# Mutations at the interface of a nanobody with a plant cyclin

The starting design was a nanobody (VHH) modelled with all three CDR loops against a cyclin from Magnoliopsida.

Target: MEYLALDSDSDFLMESYSSLDLNGLGKGFSECPRVLSVLSSVLEGTVLKNAIALDVTKKQKRLTIFDGLRPPSLCIRQYLERIFEYSSCSPSCFILAYIYMDRFIHQQPEVPLTSLNVHRLLITSVMVAAKFIDDAFFDNAYYAKVGGVSTTEINRLELELLFTLDFRLQVSIVAFQTCCAHLEKEAGGYQIERPPVKLCKLRGVAARKKEDPNDHALVRINRCNAV

Starting nanobody: EVQLVESGGGLVQPGGSLRLSCAASGFDDFGATFIGWVRRAPGKGEELVARILPRKSATSYADSVKGRFTISADISKNTAYLQMNSLRVEDTAVYYCAKFDPPPNSLELELEYWGQGTLVTVSS

A model of the two together, with the target as the first chain:
Amino acid sequence: MEYLALDSDSDFLMESYSSLDLNGLGKGFSECPRVLSVLSSVLEGTVLKNAIALDVTKKQKRLTIFDGLRPPSLCIRQYLERIFEYSSCSPSCFILAYIYMDRFIHQQPEVPLTSLNVHRLLITSVMVAAKFIDDAFFDNAYYAKVGGVSTTEINRLELELLFTLDFRLQVSIVAFQTCCAHLEKEAGGYQIERPPVKLCKLRGVAARKKEDPNDHALVRINRCNAV
Amino acid sequence: EVQLVESGGGLVQPGGSLRLSCAASGFDDFGATFIGWVRRAPGKGEELVARILPRKSATSYADSVKGRFTISADISKNTAYLQMNSLRVEDTAVYYCAKFDPPPNSLELELEYWGQGTLVTVSS
């Protein structure tokens, strides 16, 4: 069907996008869009289910270049927050990233989503989504920094993802909306108790200070407690 | 190599306005650099006031200044600005322009560089 017909449904799309905070308008450092909470819940549930299935079946998982040696120190929720905070990508990039990850996993029947590969799949998929739909984006070296991987690694991960997806990055508005509805339903099925999130208004860091003869400042930056 | 030069500080009455500037040099990509403002008030520690990622115009503010201060950047001039409105006595501080880096395993930015600072005094 033609993309031009979808413009007439903007009010309906705005209601669906509002429930996940996909508009991105006016959100500062103090608020993360709801899509991050929903996506983290779904991914955490999927990783847990797959870990149980692998343990029960005793199957040996096939490793990919997305698999690290050990789980990263940031949990999925914290990693998504890091990506959003430091890349400032459109919140819709997370929906696209989920679609790309889902397609990648389904084209690789012996590669389940696990705690060893979800982070690298996330940063790679969000980077590809941002380059595809955002007006401004960064080079791979920057996304490597955001994702905590080397530039050499993220270049390899990008190519693996793109070739596995056969460069099919376009997602129709209907498919996008269907994915949003699916994520809302799956998050409800994985009822994870969520304490009220106290978002840091500014996240400061005590950091290395370069000495200046006229600078008396020691770096102690006011910050909120970690969520 | 990296240099951050603040200007625009001064004496202003409560309720007044002031605009700080930070001229940056020595950056590979100013648009992909977290830049912001840290202040130190007498007898107090440092407070991160505001930061921006210029290519995205992505901003954040301390609660103490939200709604009153606006950070912005002009990538073509490698310059960041802090527009300070509705100034209060409590805003009296030395204001430092600062460059931040996202460390690999943290949700918190690291302060890499800062300038000499510019004094803002808010008093009758």
């Amino acid at each position: 069907m033609e993309y031009l017909a979808l413009d007439s449904d903007s009010d309906f799309l705005m209601e669906s996008y509002s429930s996940l905070d996909l508009n991105g308008l006016g959100k500062g450092f103090s608020e993360c869009p709801r899509v991050l909470s929903v996506l983290s819940s779904v991914l955490e549930g999927t990783v847990l289910k797959n870990a149980i299935a692998l343990d029960v079946t005793k199957k040996q998982k096939r490793l990919t270049i997305f698999d690290g040696l050990r789980p990263p120190s940031l949990c999925i929720r914290q990693y998504l927050e890091r990506i959003f905070e430091y890349s400032s990508c459109s919140p819709s990039c997370f929906i696209l990233a989920y679609i790309y990850m889902d397609r990648f996993i389904h084209q690789q029947p012996e590669v389940p989503l696990t705690s060893l590969n979800v982070h690298r799949l996330l940063i790679t998929s969000v980077m590809v989504a941002a380059k595809f739909i955002d007006d401004a984006f960064f080079d791979n070296a920057y996304y490597a920094k955001v994702g905590g991987v080397s530039t050499t690694e993220i270049n390899r991960l990008e190519l693996e993802l793109l070739f596995t997806l056969d460069f099919r990055l376009q997602v129709s508005i209907v498919a996008f909306q269907t994915c949003c509805a699916h994520l809302e339903k799956e998050a409800g099925g994985y009822q994870i108790e969520r304490p009220p999130v106290k978002l840091c208004k500014l996240r400061g860091v005590a950091a290395r200070k370069k000495e200046d003869p006229n600078d008396h400042a020691l770096v102690r930056i006011n910050r909120c407690n970690a969520v | 190599e990296v240099q951050l030069v603040e200007s625009g500080g001064g004496l202003v009455q409560p309720g007044g306005s002031l605009r700080l500037s930070c001229a940056a040099s020595g950056f590979d990509d100013f648009g992909a650099t977290f830049i912001g403002w840290v202040r130190r008030a007498p007898g107090k520690g440092e407070e991160l006031v505001a930061r921006i990622l210029p290519r995205k115009s992505a901003t954040s503010y301390a609660d103490s200044v939200k709604g009153r201060f606006t950070i912005s950047a002009d990538i073509s001039k490698n310059t960041a600005y802090l527009q300070m409105n509705s100034l209060r006595v409590e805003d009296t501080a030395v204001y430092y322009c600062a460059k931040f880096d996202p460390p690999p395993n943290s949700l918190e930015l690291e302060l890499e560089y800062w300038g000499q600072g510019t004094l803002v005094t808010v008093s009758s």

Numbering is sequential along each chain. CDR1 and CDR2 gathered around target Phe138, while CDR3 lay along the helix bearing target Arg82 and Tyr86. Both CDR3 and the framework also met the cyclin's C-terminal region. All structures and binding effects came from computation rather than experiment.

## Arg55 to Tyr

Binder Arg55, in CDR2, rested against target Ala136 and Phe138. Its mutation to Tyr appeared to leave predicted affinity far lower. The variant could not be placed reliably, so no contacts explained the loss, although a rigid ring may fit this target loop poorly. The starting nanobody remained the working design.

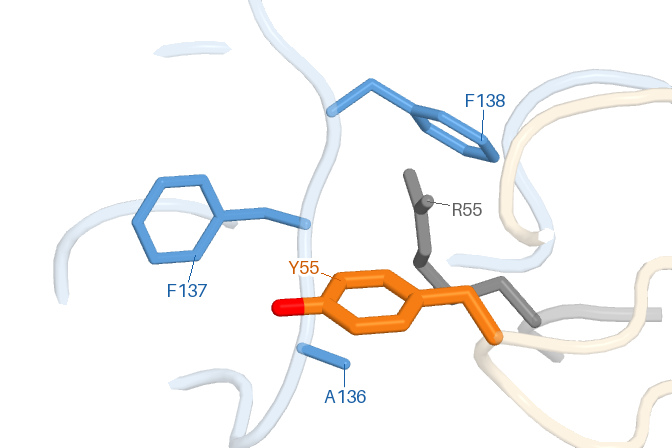
Arg55 to Tyr beside target Ala136, Phe137 and Phe138, with the old side chain gray, the new one orange and target residues blue. These views use one predicted model apiece and draw its polar contacts as dashes; the discussion ignores those that don't recur across predictions.

## Leu109 to Met

Binder Leu109, in CDR3, lay against target Tyr86. With Met there, predicted target engagement was comparable to that of the working design. The pose shifted, but Met still met Tyr86, suggesting that either aliphatic chain could cover the ring. Leu was retained.

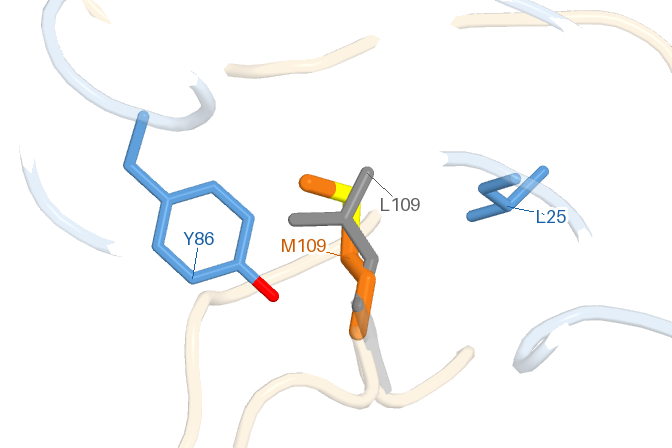
Leu109 to Met near target Leu25 and Tyr86, with the old binder laid onto the new pose.

## Tyr113 to Trp

Binder Tyr113, in CDR3, only grazed target Lys210. When the Trp variant was assessed, it was predicted to bind about as strongly as the working design. Trp found no lasting partner, consistent with a peripheral position, and was not adopted.

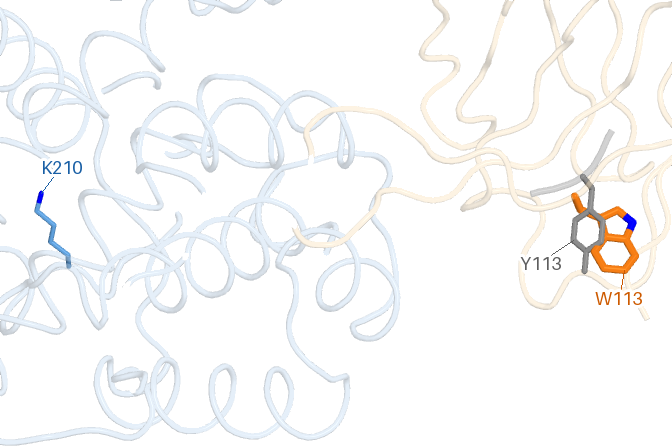
Tyr113 to Trp, shown with target Lys210.

## Gly31 to Leu

Binder Gly31, in CDR1, brushed target Phe138. Mutation to Leu seemed to lower predicted affinity. Leu made no firmer contact, and the shifted pose lost salt bridges from binder Asp63 and Glu108 to target Lys201 and Arg223, respectively. Gly, which may permit a backbone shape that Leu disfavors, was kept.

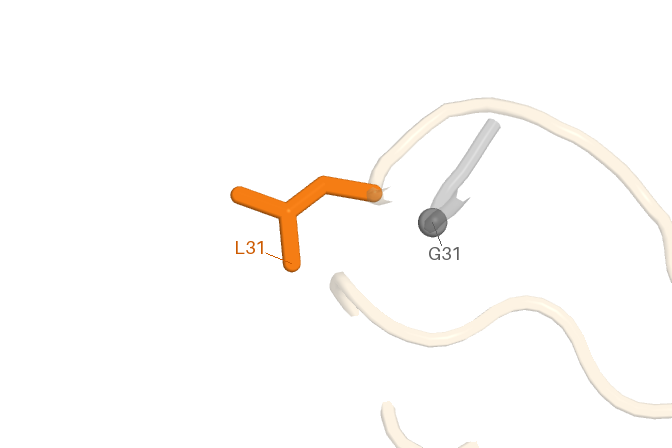
Gly31 to Leu, with no target residue close enough to be drawn.

## Leu109 to Phe and Leu111 to Trp

This variant changed two CDR3 residues, Leu109 to Phe and Leu111 to Trp. Leu109 had touched target Tyr86, while Leu111 had contacted target Ala207 and Ile221 and shared a backbone hydrogen bond with Arg208. Modelled engagement improved, and the variant became the working design.

Phe109 covered target Glu85 and Tyr86 and formed a backbone hydrogen bond with Val205. Trp111 lay along target Gly204 to Ala206. The broader rings probably buried more surface, but this variant could not separate their contributions.

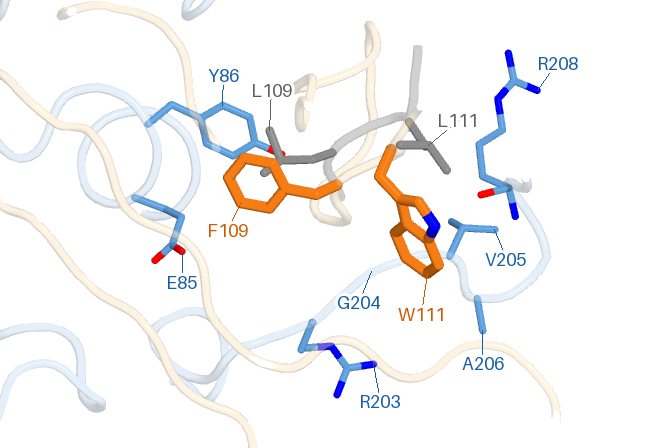
Leu109 to Phe and Leu111 to Trp, with target Glu85, Tyr86, Arg203 to Ala206 and Arg208.

## Trp111 to Ile

Binder Trp111, lying on target Gly204 to Ala206, was changed to Ile. The variant was predicted to bind less strongly than the working design. Ile merely skimmed target Ala207 and Val219 to Ile221, perhaps being too small to span the stretch under the indole. Trp stayed.

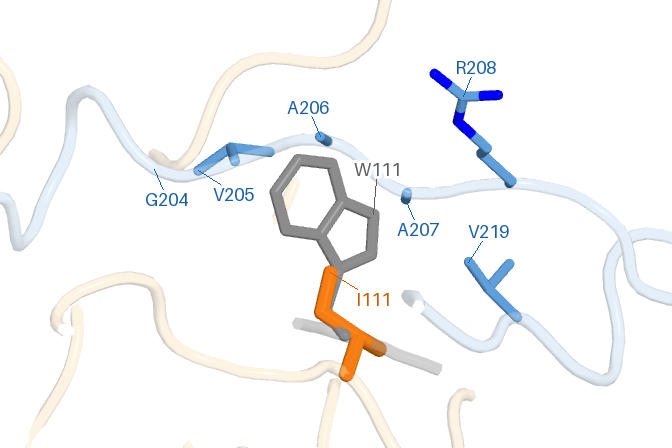
Trp111 to Ile, with target Gly204 to Arg208 and Val219.

## Glu112 to Gln

Binder Glu112, in CDR3, had no persistent target contact. Mutation to Gln appeared to leave computed affinity about where it was. Gln only brushed target Leu218, so the charge probably mattered little. The working design was unchanged.

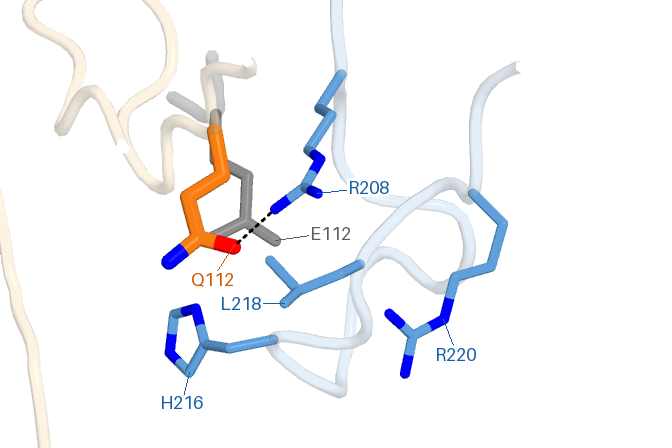
Glu112 to Gln, with target Arg208, His216, Leu218 and Arg220.

## Trp111 to Asp

Binder Trp111, which covered target Gly204 to Ala206, was next replaced by Asp. Predicted engagement was reduced. Asp held no stable contact, and binder Leu48 lost target Arg203 and Gly204, as it had with Ile. Both results suggested that a large ring helped to position this target segment, and Trp was retained.

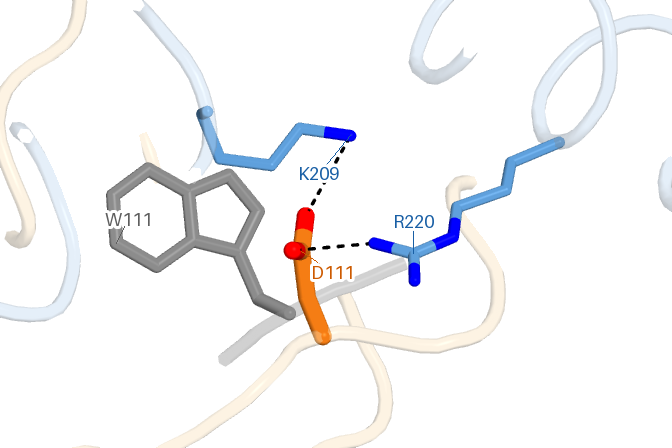
Trp111 to Asp near target Lys209 and Arg220, with the old binder laid onto the new pose.

## Arg51 to Tyr and Phe109 to Leu

Binder Arg51, in CDR2, became Tyr, and Phe109 reverted to Leu. Arg51 had formed a salt bridge with target Glu85 and touched Leu202, while Phe109 had covered target Glu85 and Tyr86. The variant was predicted to bind more weakly and was set aside. Tyr51 met target Phe29 instead, and Leu109 kept only Tyr86. Losing the hold on Glu85 was a plausible cause, though either mutation could have been responsible.

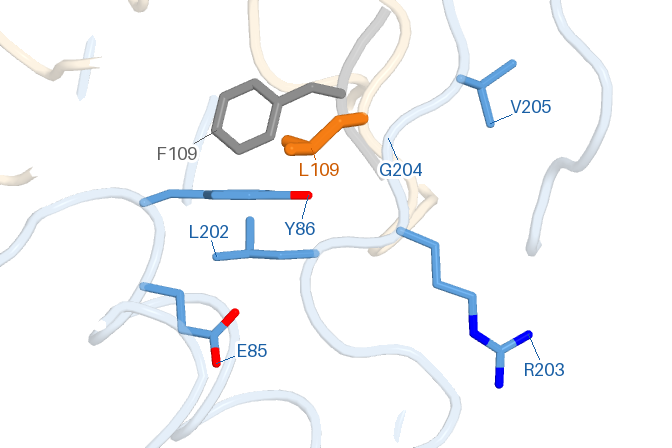
Phe109 to Leu, with target Glu85, Tyr86 and Leu202 to Val205.

## Pro103 to Ile

Binder Pro103, in CDR3, hydrogen-bonded through its backbone to target Arg82. Mutation to Ile seemed to raise predicted affinity and was carried forward. The bond persisted, while binder Ser106 gained a backbone hydrogen bond to target Tyr86 and binder Glu110 reached target Ala207. Since Ile added no packing of its own, removing the proline constraint may have let the loop settle more favorably.

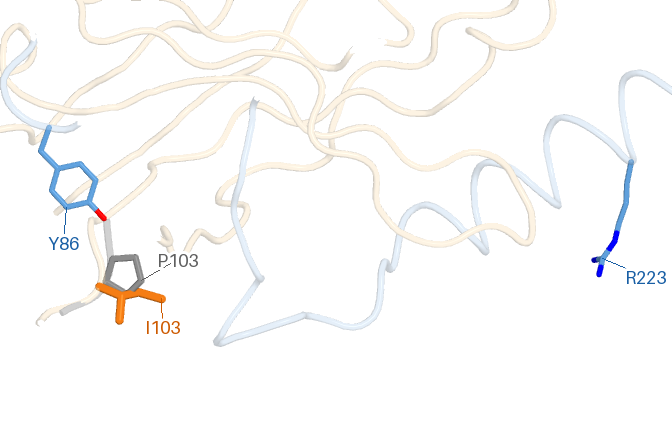
Pro103 to Ile, with target Tyr86 and Arg223.

## Arg55 to Leu and Ile103 to Lys

Binder Arg55, against target Ala136 and Phe138, became Leu, and binder Ile103, backbone-bonded to target Arg82, became Lys. Computed engagement fell relative to the working design, which was kept. Both new residues preserved those contacts, but binder Ser106 and Phe109 lost their hydrogen bonds to target Tyr86 and Val205. Removing a positive charge near the target's acidic loop, or adding one near Arg82, may have contributed; neither was isolated.

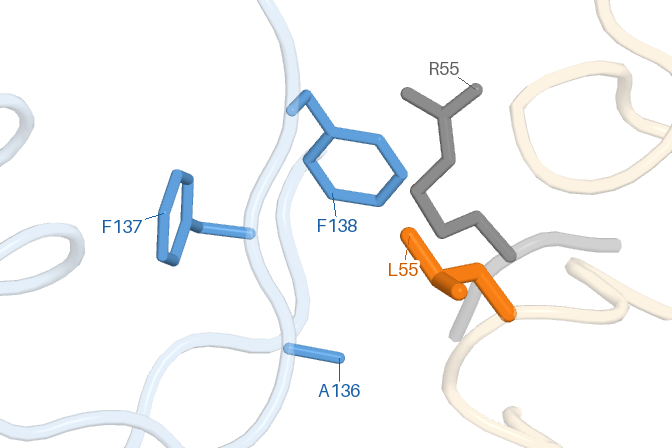
Arg55 to Leu, with target Ala136, Phe137 and Phe138.

## Arg55 to Trp

Binder Arg55, still resting on target Ala136 and Phe138, was changed to Trp alone. The variant was predicted to bind far less strongly and was not adopted. As with Tyr, no dependable pose emerged, suggesting that this site accommodated aliphatic stems more readily than aromatic rings.

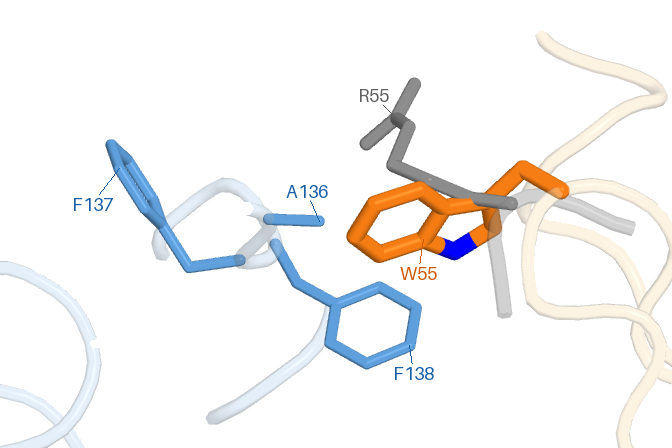
Arg55 to Trp, with target Ala136, Phe137 and Phe138.

## Pro102 to Met

Binder Pro102, in CDR3, contacted target Tyr86. Mutation to Met appeared to leave modelled affinity higher, and this variant became the working design. Met kept Tyr86 and reached target Tyr142, Lys145 and Val146, while the backbone of binder Ile103 gained a hydrogen bond to Tyr86. The long, flexible side chain probably filled a largely nonpolar space between the target helices.

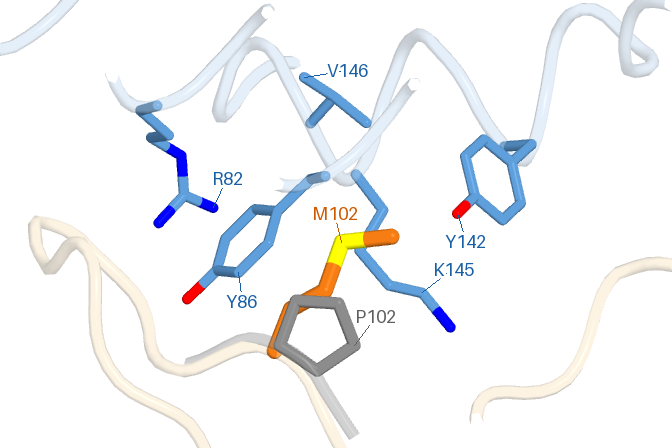
Pro102 to Met among target Arg82, Tyr86, Tyr142, Lys145 and Val146, with the old binder laid onto the new pose.

## Leu53 to Ile

Binder Leu53, in CDR2, sat against target Phe138. With Ile there, predicted engagement was reduced. Ile still met Phe138, but the pose shifted, and CDR3 lost a hydrogen bond to target Tyr86 and a contact with Glu81. Branching nearer the backbone may have altered how the nanobody sat. Leu was retained.

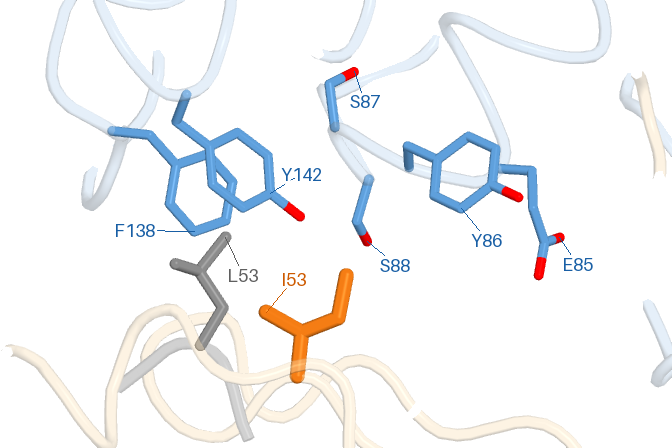
Leu53 to Ile, with target Glu85 to Ser88, Phe138 and Tyr142.

## The final design and the target's preferences

The best design carried Pro102 to Met, Pro103 to Ile, Leu109 to Phe and Leu111 to Trp, and was predicted to bind far better than the start.

Final nanobody: EVQLVESGGGLVQPGGSLRLSCAASGFDDFGATFIGWVRRAPGKGEELVARILPRKSATSYADSVKGRFTISADISKNTAYLQMNSLRVEDTAVYYCAKFDMIPNSLEFEWEYWGQGTLVTVSS

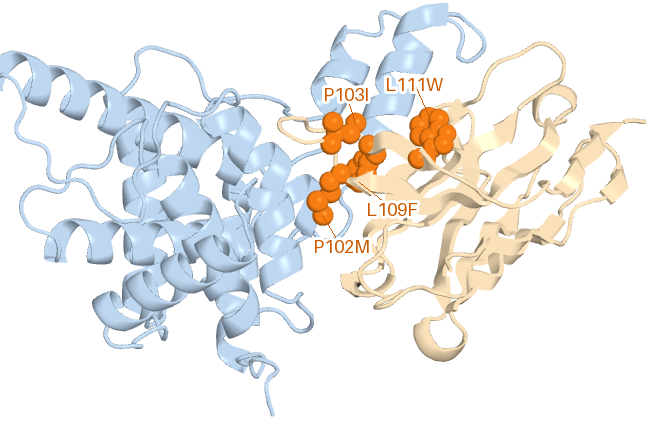
The final complex, with the target pale blue, the binder pale orange and side chains that differ from the start as orange spheres.

The predictions favored nonpolar cover for target Tyr86, supplied by binder Phe34, Phe109 and a long, flexible Met102 that also reached the neighboring helix. CDR3 backbone hydrogen bonds held target Arg82 and Tyr86, with Ile preferred to Pro at position 103. Binder Ala32, Leu53, Arg55 and Lys56 surrounded target Phe138, and the positive charges of binder Arg51 and Lys56 paired with target Glu85 and Asp134. Trp was favored over Ile or Asp at binder position 111, although it was not among the final model's firm contacts.

In the binder, the predictions argued most strongly against aromatic rings at position 55, and also against Ile at 53, Leu in place of Gly31, and giving up Arg51 and Phe109 together.